# Designing an antibody Fv against a YgiT-type zinc finger protein

The target is a bacterial YgiT-type zinc finger domain-containing protein.

Target sequence: MCGEHQVSKQWVPTTFEYDEDGVSIRVPNVYAWVCPQDGEASFTPETTDELIATVRELITPAKRARERRSMPTEYIVRVA

Starting Fv, with heavy and light chains each numbered sequentially: VH: QVQLVQSGAEVKKPGSSVKVSCKASGDFFVLYRFSWVRQAPGQGLEWMGGIDLFLDKPNYAPKFQDTVTITADKSTNTVYMEMRSLRSEDTAVYYCASRPPRISRFRRRDPWGQGTLVTVSS VL: QSALTQPASVSGSPGQSITISCTGTSSDDVDYKTVSWYQQHPGKAPKLMIFDVSNRPSGVSNRFSGSKSGNTASLTISGLQVEDEADYYCSSRIKDSNNVVFGGGTKLTVL

Co-folded model of the target and the binder:
């Protein structure tokens, strides 16, 4: 499970953060296999594809919103 | 746990091109960012550019924008740096370096490749 | 001229603490929250010692610590050891960019 360690990875929720050109997209409650010893995380291919899609859909609007704001601003999108 | 292995040393003539490879071991290559950094003999580190595979977006230092192309092949987990119109002052060790994605509970580790010596001489 | 300035060299004796500075030349050029420090031994690739000003990656000794004040970041090495003798580089992202800049490097000599 863990590469150089003799312990199993745990299936736990994480927060994924992507940053580009001073803009950050944070996606909470993303499940991954996490090594309890060194914190290395493994996403499934399906989760990886979903993260890519989410960032692609949000990054351009986020950059535009940043251009309109003079102060640090955080937008929160709740889904269900 | 990602390891970066670079292609072997190259000897080039002025005016030619070089393409250095950097193969990443491990999963989740597309979520990583990569940089190319060079170091001329006896000199410091110089950032050349990088690529964000998440959105397939390269970026370059202004000095290298016209002579360097950074690309990647997701099927082979390999990042490339091509430098054109080589000059003797481009003699350096060329490093690739990675940054894994930011994830809660992740202990960040930014591995570097072993370096590739490119010698440009007549 | 470099956006990040480091002293060319520093020295210390085993057991002492030393500090290496990294100063921006303009407050609008670099994002000081993203300063990293690298250690490089001769013939080896650089190794990340500190990221985001003060965070240590996995496997880095707690003798290494980072801080900042204004436009100056600092790397402090406590309990100096002979193997700490190396070149040290700071780096930071350009403000509002994915581009990176390195400082000129500091040679640490352990006497």

Every structure and effect described here comes from computational prediction, not measurement.

## Heavy CDR2 and CDR3

Would a Fv carrying heavy Phe54→Leu bind the target better or worse than the starting design? Better, by prediction, and it becomes the baseline. In CDR2, the phenylalanine lies against target Phe16, Tyr18, Leu51, Ile52 and Val55, a hydrophobic patch between strand and helix. Leucine keeps Tyr18, Ile52 and Val55, and its backbone gains a hydrogen bond to target Arg56. The smaller side chain may let the loop settle more comfortably.

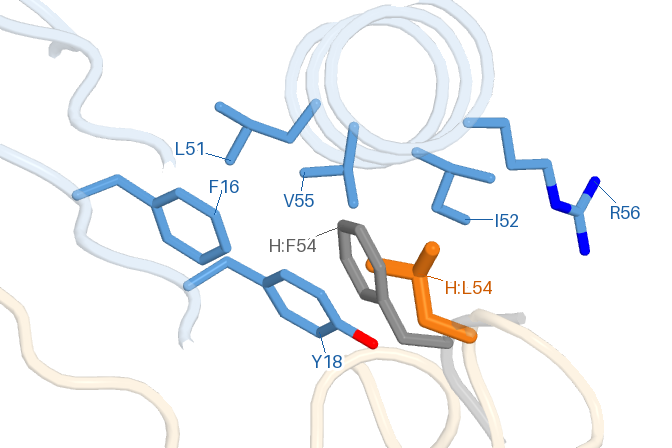
Heavy Phe54→Leu beside target Phe16, Tyr18, Ile52, Val55 and Arg56, with the old side chain gray, the new one orange and target residues blue. Throughout, dashed lines are the polar contacts of just the one model drawn; the text counts only contacts that most of the models share.

Is heavy Arg107→His tolerated without loss of affinity? Yes, predicted affinity is about unchanged, and the baseline stays. Histidine only grazes target Asp38 and Gly39, and this CDR3 position loses its backbone hydrogen bond to Gly39, which apparently contributes little.

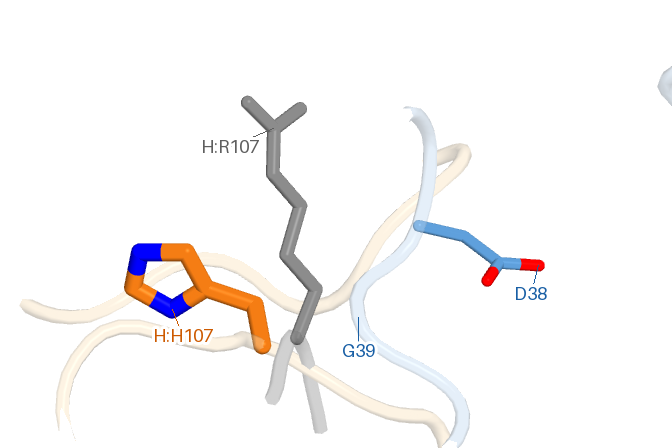
Heavy Arg107→His near target Asp38 and Gly39.

Is heavy Asp52→Asn + heavy Pro101→Leu + heavy Arg105→Ser + light Arg93→Met likely to harm binding? Yes, the predicted harm is large, and the variant is dropped. The original residues respectively hydrogen-bond to target Tyr18, touch Phe16, bond to the Pro13 backbone and form a salt bridge with Asp19. The variant cannot be placed reliably on the target, so its contacts offer no explanation.

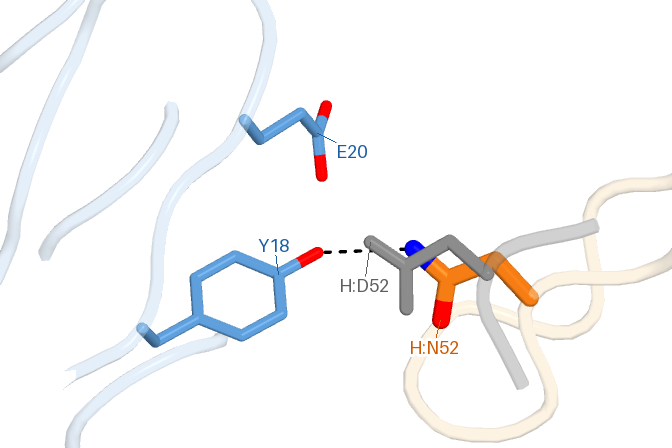
Heavy Asp52→Asn with target Tyr18 and Glu20.

## Heavy CDR1 and the two CDR3 loops

Is heavy Phe28→Arg + heavy Leu31→Tyr + heavy Pro101→Ala + light Ser58→His a stronger or weaker binder than the baseline? Weaker, as modelled, so it is set aside. Heavy Arg28 gains a salt bridge with target Glu40 but sits near the positive Lys9. Heavy Tyr31 hydrogen-bonds to target Thr48, yet both it and heavy Ala101 lose target Phe16. Light position 58 hardly participates either way. The new polar contacts may not repay the lost hydrophobic packing.

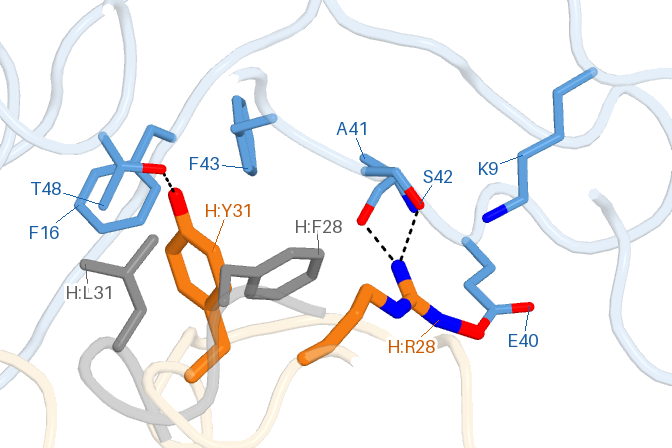
Heavy Leu31→Tyr + heavy Phe28→Arg with target Lys9, Phe16, Glu40, Phe43 and Thr48.

Does heavy Ser104→Pro reduce affinity? Yes, computed affinity falls, and serine stays. This CDR3 serine pairs backbone to backbone with Thr15 in a target strand. Proline still touches Thr15 but loses the hydrogen bonds. Lacking both an amide hydrogen and a hydroxyl, it is probably ill suited to pairing with a strand edge.

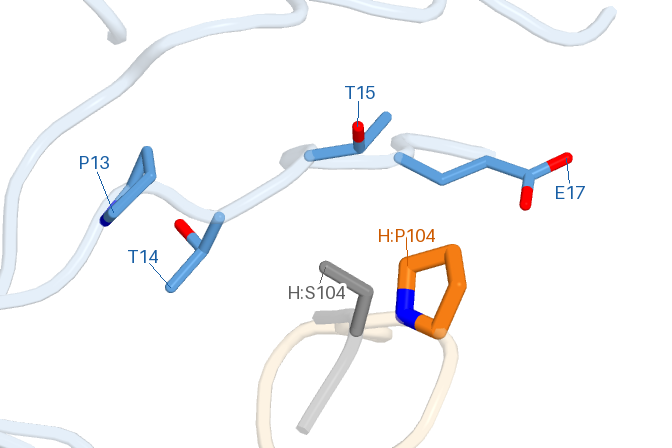
Heavy Ser104→Pro alongside target Pro13, Thr14, Thr15 and Glu17.

If we swap in light Asp96→Tyr, does the binder hold on any differently? Not really: its predicted hold is much the same, so the baseline stands. Tyrosine still touches target Arg66 but gives up the salt bridge, and nearby light Asn98 loses hydrogen bonds to target Glu20 and Asp21. These light CDR3 contacts seem dispensable.

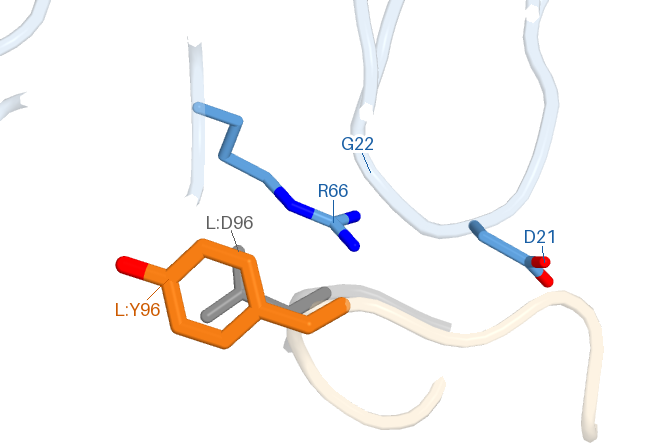
Light Asp96→Tyr near target Asp21, Gly22 and Arg66.

If you ordered heavy Phe28→Asn + heavy Pro101→Phe, should you expect better or worse binding? Better: predicted binding improves, and both mutations join the baseline. Heavy Phe28 rests on target Ser42, whereas asparagine hydrogen-bonds to target Thr48 and the Phe43 backbone. Heavy Phe101 extends proline's contact with target Phe16 to Ala41 and Phe43. Either the polar anchoring or the broader aromatic packing could account for the gain.

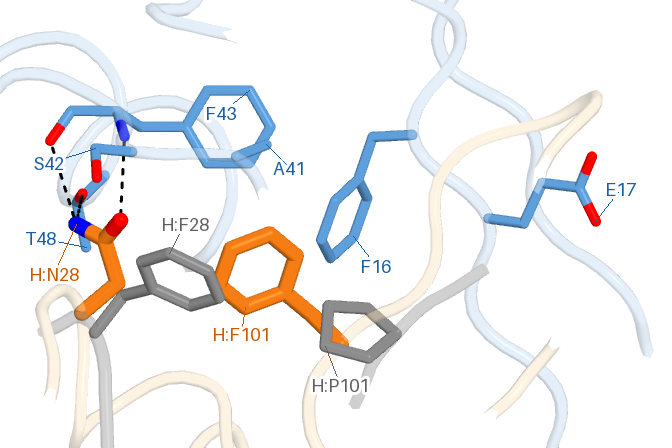
Heavy Phe28→Asn + heavy Pro101→Phe with target Phe16, Ala41, Ser42, Phe43 and Thr48.

Can the binder take heavy Leu31→Ala + light Asn98→His without losing affinity? No, predicted affinity drops sharply, and neither is kept. Heavy Leu31 spans target Phe43, Thr48 and Ile52, while alanine reaches only Phe43. Light position 98 trades a hydrogen bond to target Glu20 for one to the Asp19 backbone. Lost packing is a plausible cause, though the mutations are not tested separately.

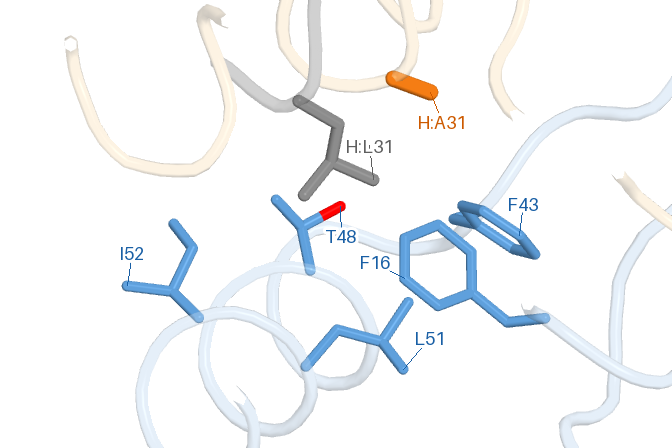
Heavy Leu31→Ala with target Phe16, Phe43, Thr48 and Ile52.

Is heavy Val30→Asp + heavy Ile103→Thr + heavy Phe106→Tyr + light Ser97→Thr likely to be harmful? No, it is predicted to help, and all four enter the baseline. Heavy position 103 keeps target Thr14 and exchanges Thr15 and Val34 for Phe43. Heavy position 106 keeps target Gly39 and moves from Val34 and Asp38 to Glu40. Heavy Asp30 and light Thr97 largely let go of target Ile52 and Asp21, respectively. New hydrogen bonds, from heavy Ser104 to target Thr14 and between the backbones of heavy Arg107 and target Asp38, suggest a better-seated CDR3, but no single mutation can take the credit.

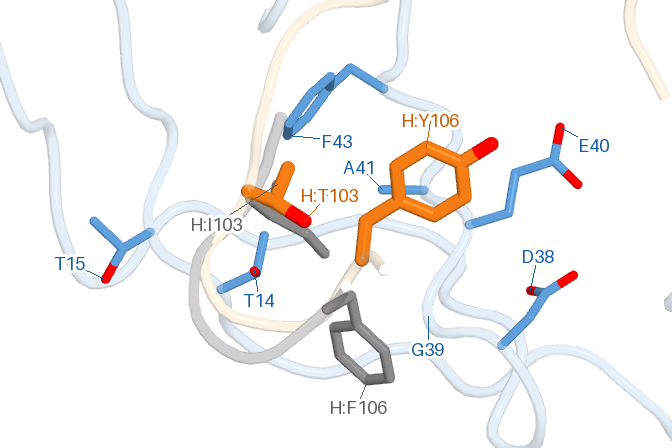
Heavy Ile103→Thr + heavy Phe106→Tyr with target Thr14, Gly39, Glu40 and Phe43.

Does heavy Arg105→Gly make a stronger or weaker binder? Neither: it is modelled as on par with the baseline, which stays. Arginine's hydrogen bond to the target Pro13 backbone and its contact with Val34 disappear. A new bond from heavy Thr103 to the target Gly39 backbone may compensate.

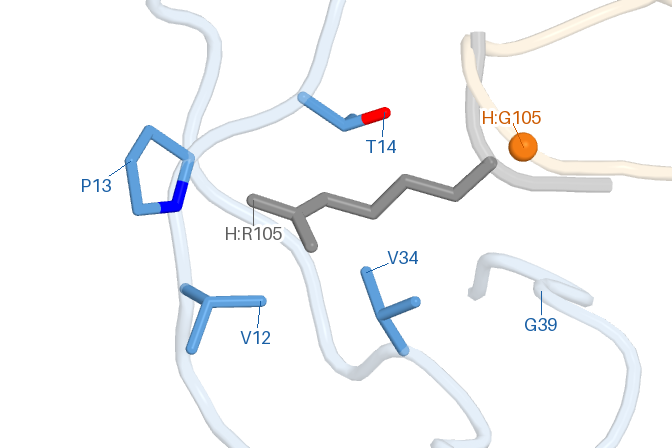
Heavy Arg105→Gly near target Pro13, Val34 and Gly39.

## Heavy CDR2 and the interface rim

Does heavy Leu53→Phe + heavy Leu54→Phe + heavy Lys57→His + heavy Tyr106→Lys lower affinity? Yes, greatly in the prediction, and the variant is discarded. Heavy Phe53 finds no stable partner, heavy Phe54 loses the backbone bond to target Arg56, and heavy His57 replaces a salt bridge to target Glu20 with a hydrogen bond. Heavy Lys106 only skims target Gly39 and Glu40. The result fits the earlier preference for leucine at heavy 54, though the other mutations may contribute.

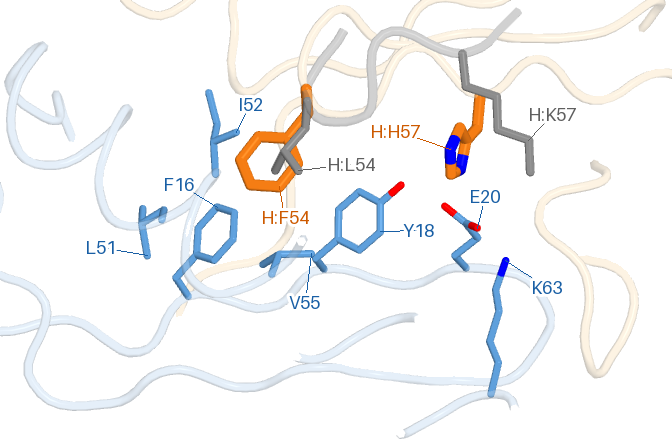
Heavy Leu54→Phe + heavy Lys57→His with target Phe16, Tyr18, Glu20, Ile52 and Lys63.

With heavy Asp52→Ser + heavy Leu53→Gly + heavy Leu55→Phe + light Asp96→Phe, does the binder's hold change? Yes, it is predicted to loosen greatly, so the baseline remains. Heavy Ser52 loses aspartate's hydrogen bond and packing with target Tyr18, and heavy Arg33 also releases that tyrosine. Heavy Phe55 adds target Val55 and Arg56, while heavy Gly53 and light Phe96 make little or no contact. Disruption around target Tyr18, perhaps with extra flexibility from glycine, may outweigh the added packing.

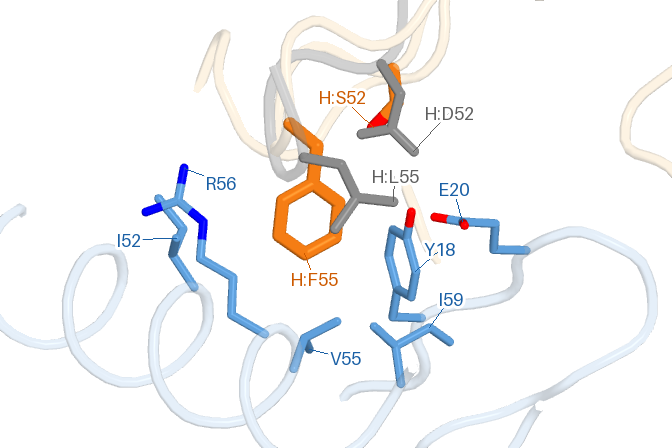
Heavy Leu55→Phe + heavy Asp52→Ser with target Tyr18, Val55 and Arg56.

Would heavy Arg107→Leu + light Asn99→Leu bind better or worse than the baseline? Neither: computed binding is about the same, and the pair is not adopted. Heavy Leu107 preserves the backbone hydrogen bond with target Asp38, which needs no arginine side chain. Light position 99 has no lasting target contact before or after.

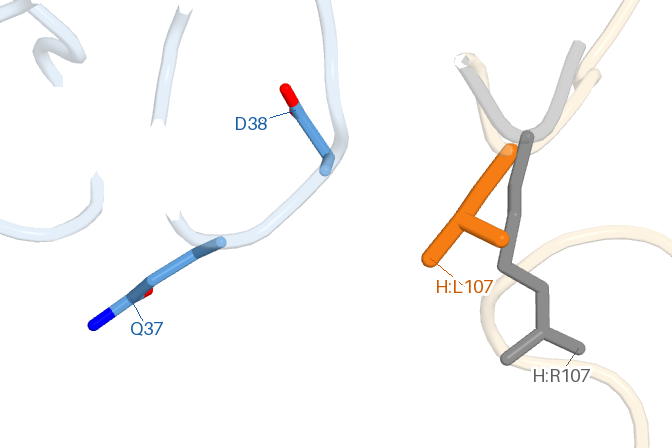
Heavy Arg107→Leu beside target Gln37 and Asp38.

Is heavy Leu54→Asp + heavy Leu55→Phe + heavy Tyr106→Val + light Asp96→Thr tolerated? No, much of the predicted affinity is lost, and the variant is rejected. Heavy Asp54 loses target Phe16, Tyr18 and Val55, heavy Val106 makes only glancing contact, and the binder shifts. Heavy Phe55 does reach target Ile52 and Val55, and light Thr96 pairs with the target Gly22 backbone. A charge in the hydrophobic patch is a likely cost, although heavy Phe55 also appears in the earlier steep loss.

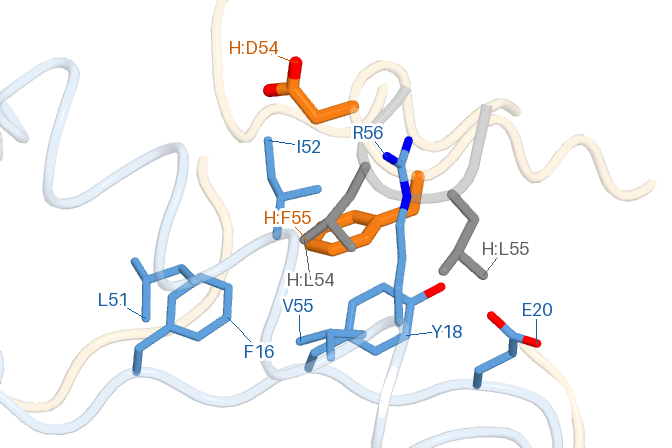
Heavy Leu54→Asp + heavy Leu55→Phe with target Phe16, Tyr18, Ile52, Val55 and Arg56.

## The light chain loops and the tip of heavy CDR2

Is light Asp28→Gly likely to hurt binding? No, it is predicted to be neutral, and the baseline is unchanged. Neither residue at this CDR1 position makes steady contact with the target.

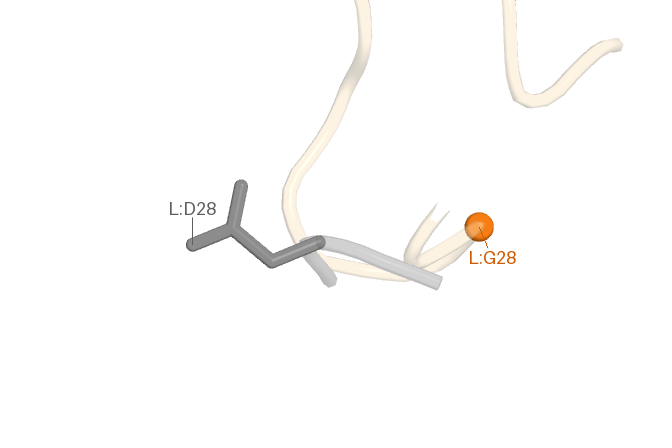
Light Asp28→Gly, with the old binder laid onto the new pose and no target residue near enough to draw.

Is heavy Leu55→Met + light Asn98→Asp stronger or weaker than the baseline? It is expected to be about level, and is not carried forward. Methionine keeps target Tyr18 and adds Arg56, while light position 98 loses its bond to target Glu20 and brings a negative charge near Asp21. The effects may be small or may cancel.

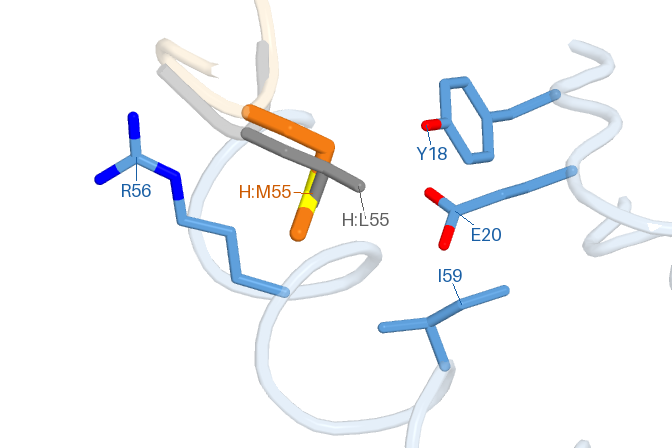
Heavy Leu55→Met with target Tyr18, Glu20, Arg56 and Ile59.

Does heavy Leu54→Met + heavy Leu55→Met + heavy Arg105→Gly + light Asp96→Tyr reduce affinity? No, modelled affinity seems steady, and the baseline holds. Heavy Met54 reproduces leucine's contacts, as suits a flexible hydrophobic side chain, and heavy Met55 adds target Val55 and Arg56. Heavy Gly105 gives up target Pro13 and Val34, and light Tyr96 removes a like charge near target Asp21. Each of those two was also neutral alone.

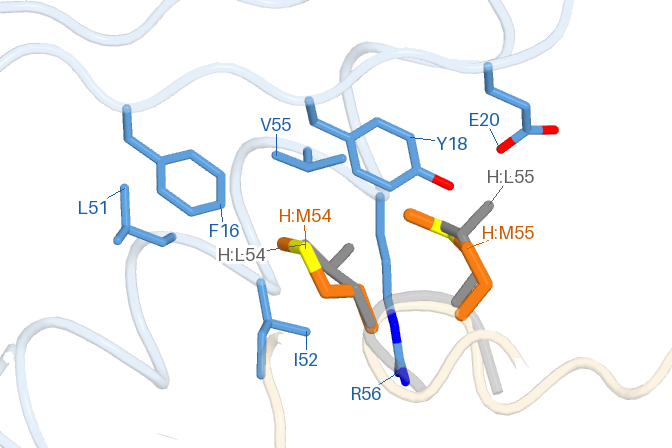
Heavy Leu54→Met + heavy Leu55→Met with target Phe16, Tyr18, Ile52, Val55 and Arg56.

If we swap in heavy Leu55→Met alone, does the binder hold on differently? Not appreciably, by prediction, so leucine stays. Methionine trades target Tyr18 for Arg56, suggesting that this position has some freedom in where it rests.

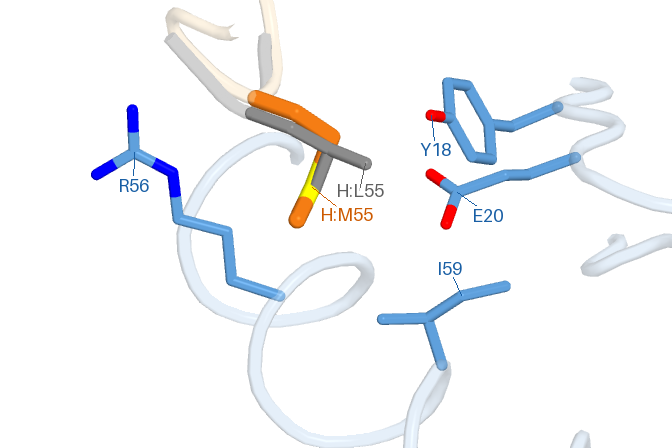
Heavy Leu55→Met near target Tyr18, Glu20, Arg56 and Ile59.

## The whole interface

The best design carries heavy Phe28→Asn + heavy Val30→Asp + heavy Phe54→Leu + heavy Pro101→Phe + heavy Ile103→Thr + heavy Phe106→Tyr + light Ser97→Thr. It is predicted to bind far better than the start, with a confidently modelled interface.

Final sequence: VH: QVQLVQSGAEVKKPGSSVKVSCKASGDNFDLYRFSWVRQAPGQGLEWMGGIDLLLDKPNYAPKFQDTVTITADKSTNTVYMEMRSLRSEDTAVYYCASRPFRTSRYRRRDPWGQGTLVTVSS VL: QSALTQPASVSGSPGQSITISCTGTSSDDVDYKTVSWYQQHPGKAPKLMIFDVSNRPSGVSNRFSGSKSGNTASLTISGLQVEDEADYYCSSRIKDTNNVVFGGGTKLTVL

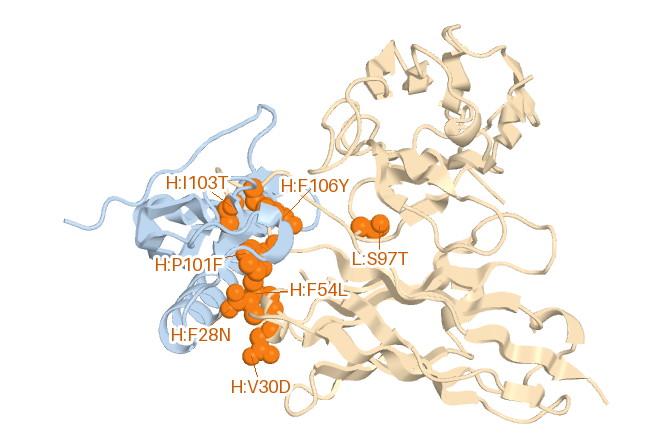
The final complex, with the target pale blue, the binder pale orange and side chains that differ from the start as orange spheres.

The predictions favor a heavy chain that covers the hydrophobic surface formed by target Phe16, Tyr18, Phe43, Ile52 and Val55. The clearest preference is at heavy 54, where leucine beats phenylalanine and methionine appears acceptable. Heavy Leu31 and Phe101 complete the cover, while heavy Asn28 hydrogen-bonds to target Phe43 and Thr48, and heavy Asp52 to target Tyr18. Support for those four comes only from combined mutations.

They also favor a heavy CDR3 that pairs with the target strand at Thr15 through heavy Ser104, with heavy Thr103 and Tyr106 packing nearby. Heavy 105 and 107 and light 28, 96 and 99 have room for change, and heavy 55 accepts leucine or methionine.

The predictions argue against proline at heavy 104. Less directly, they discourage a charge at heavy 54, alanine or tyrosine at heavy 31, phenylalanine at heavy 55 and replacing heavy Asp52.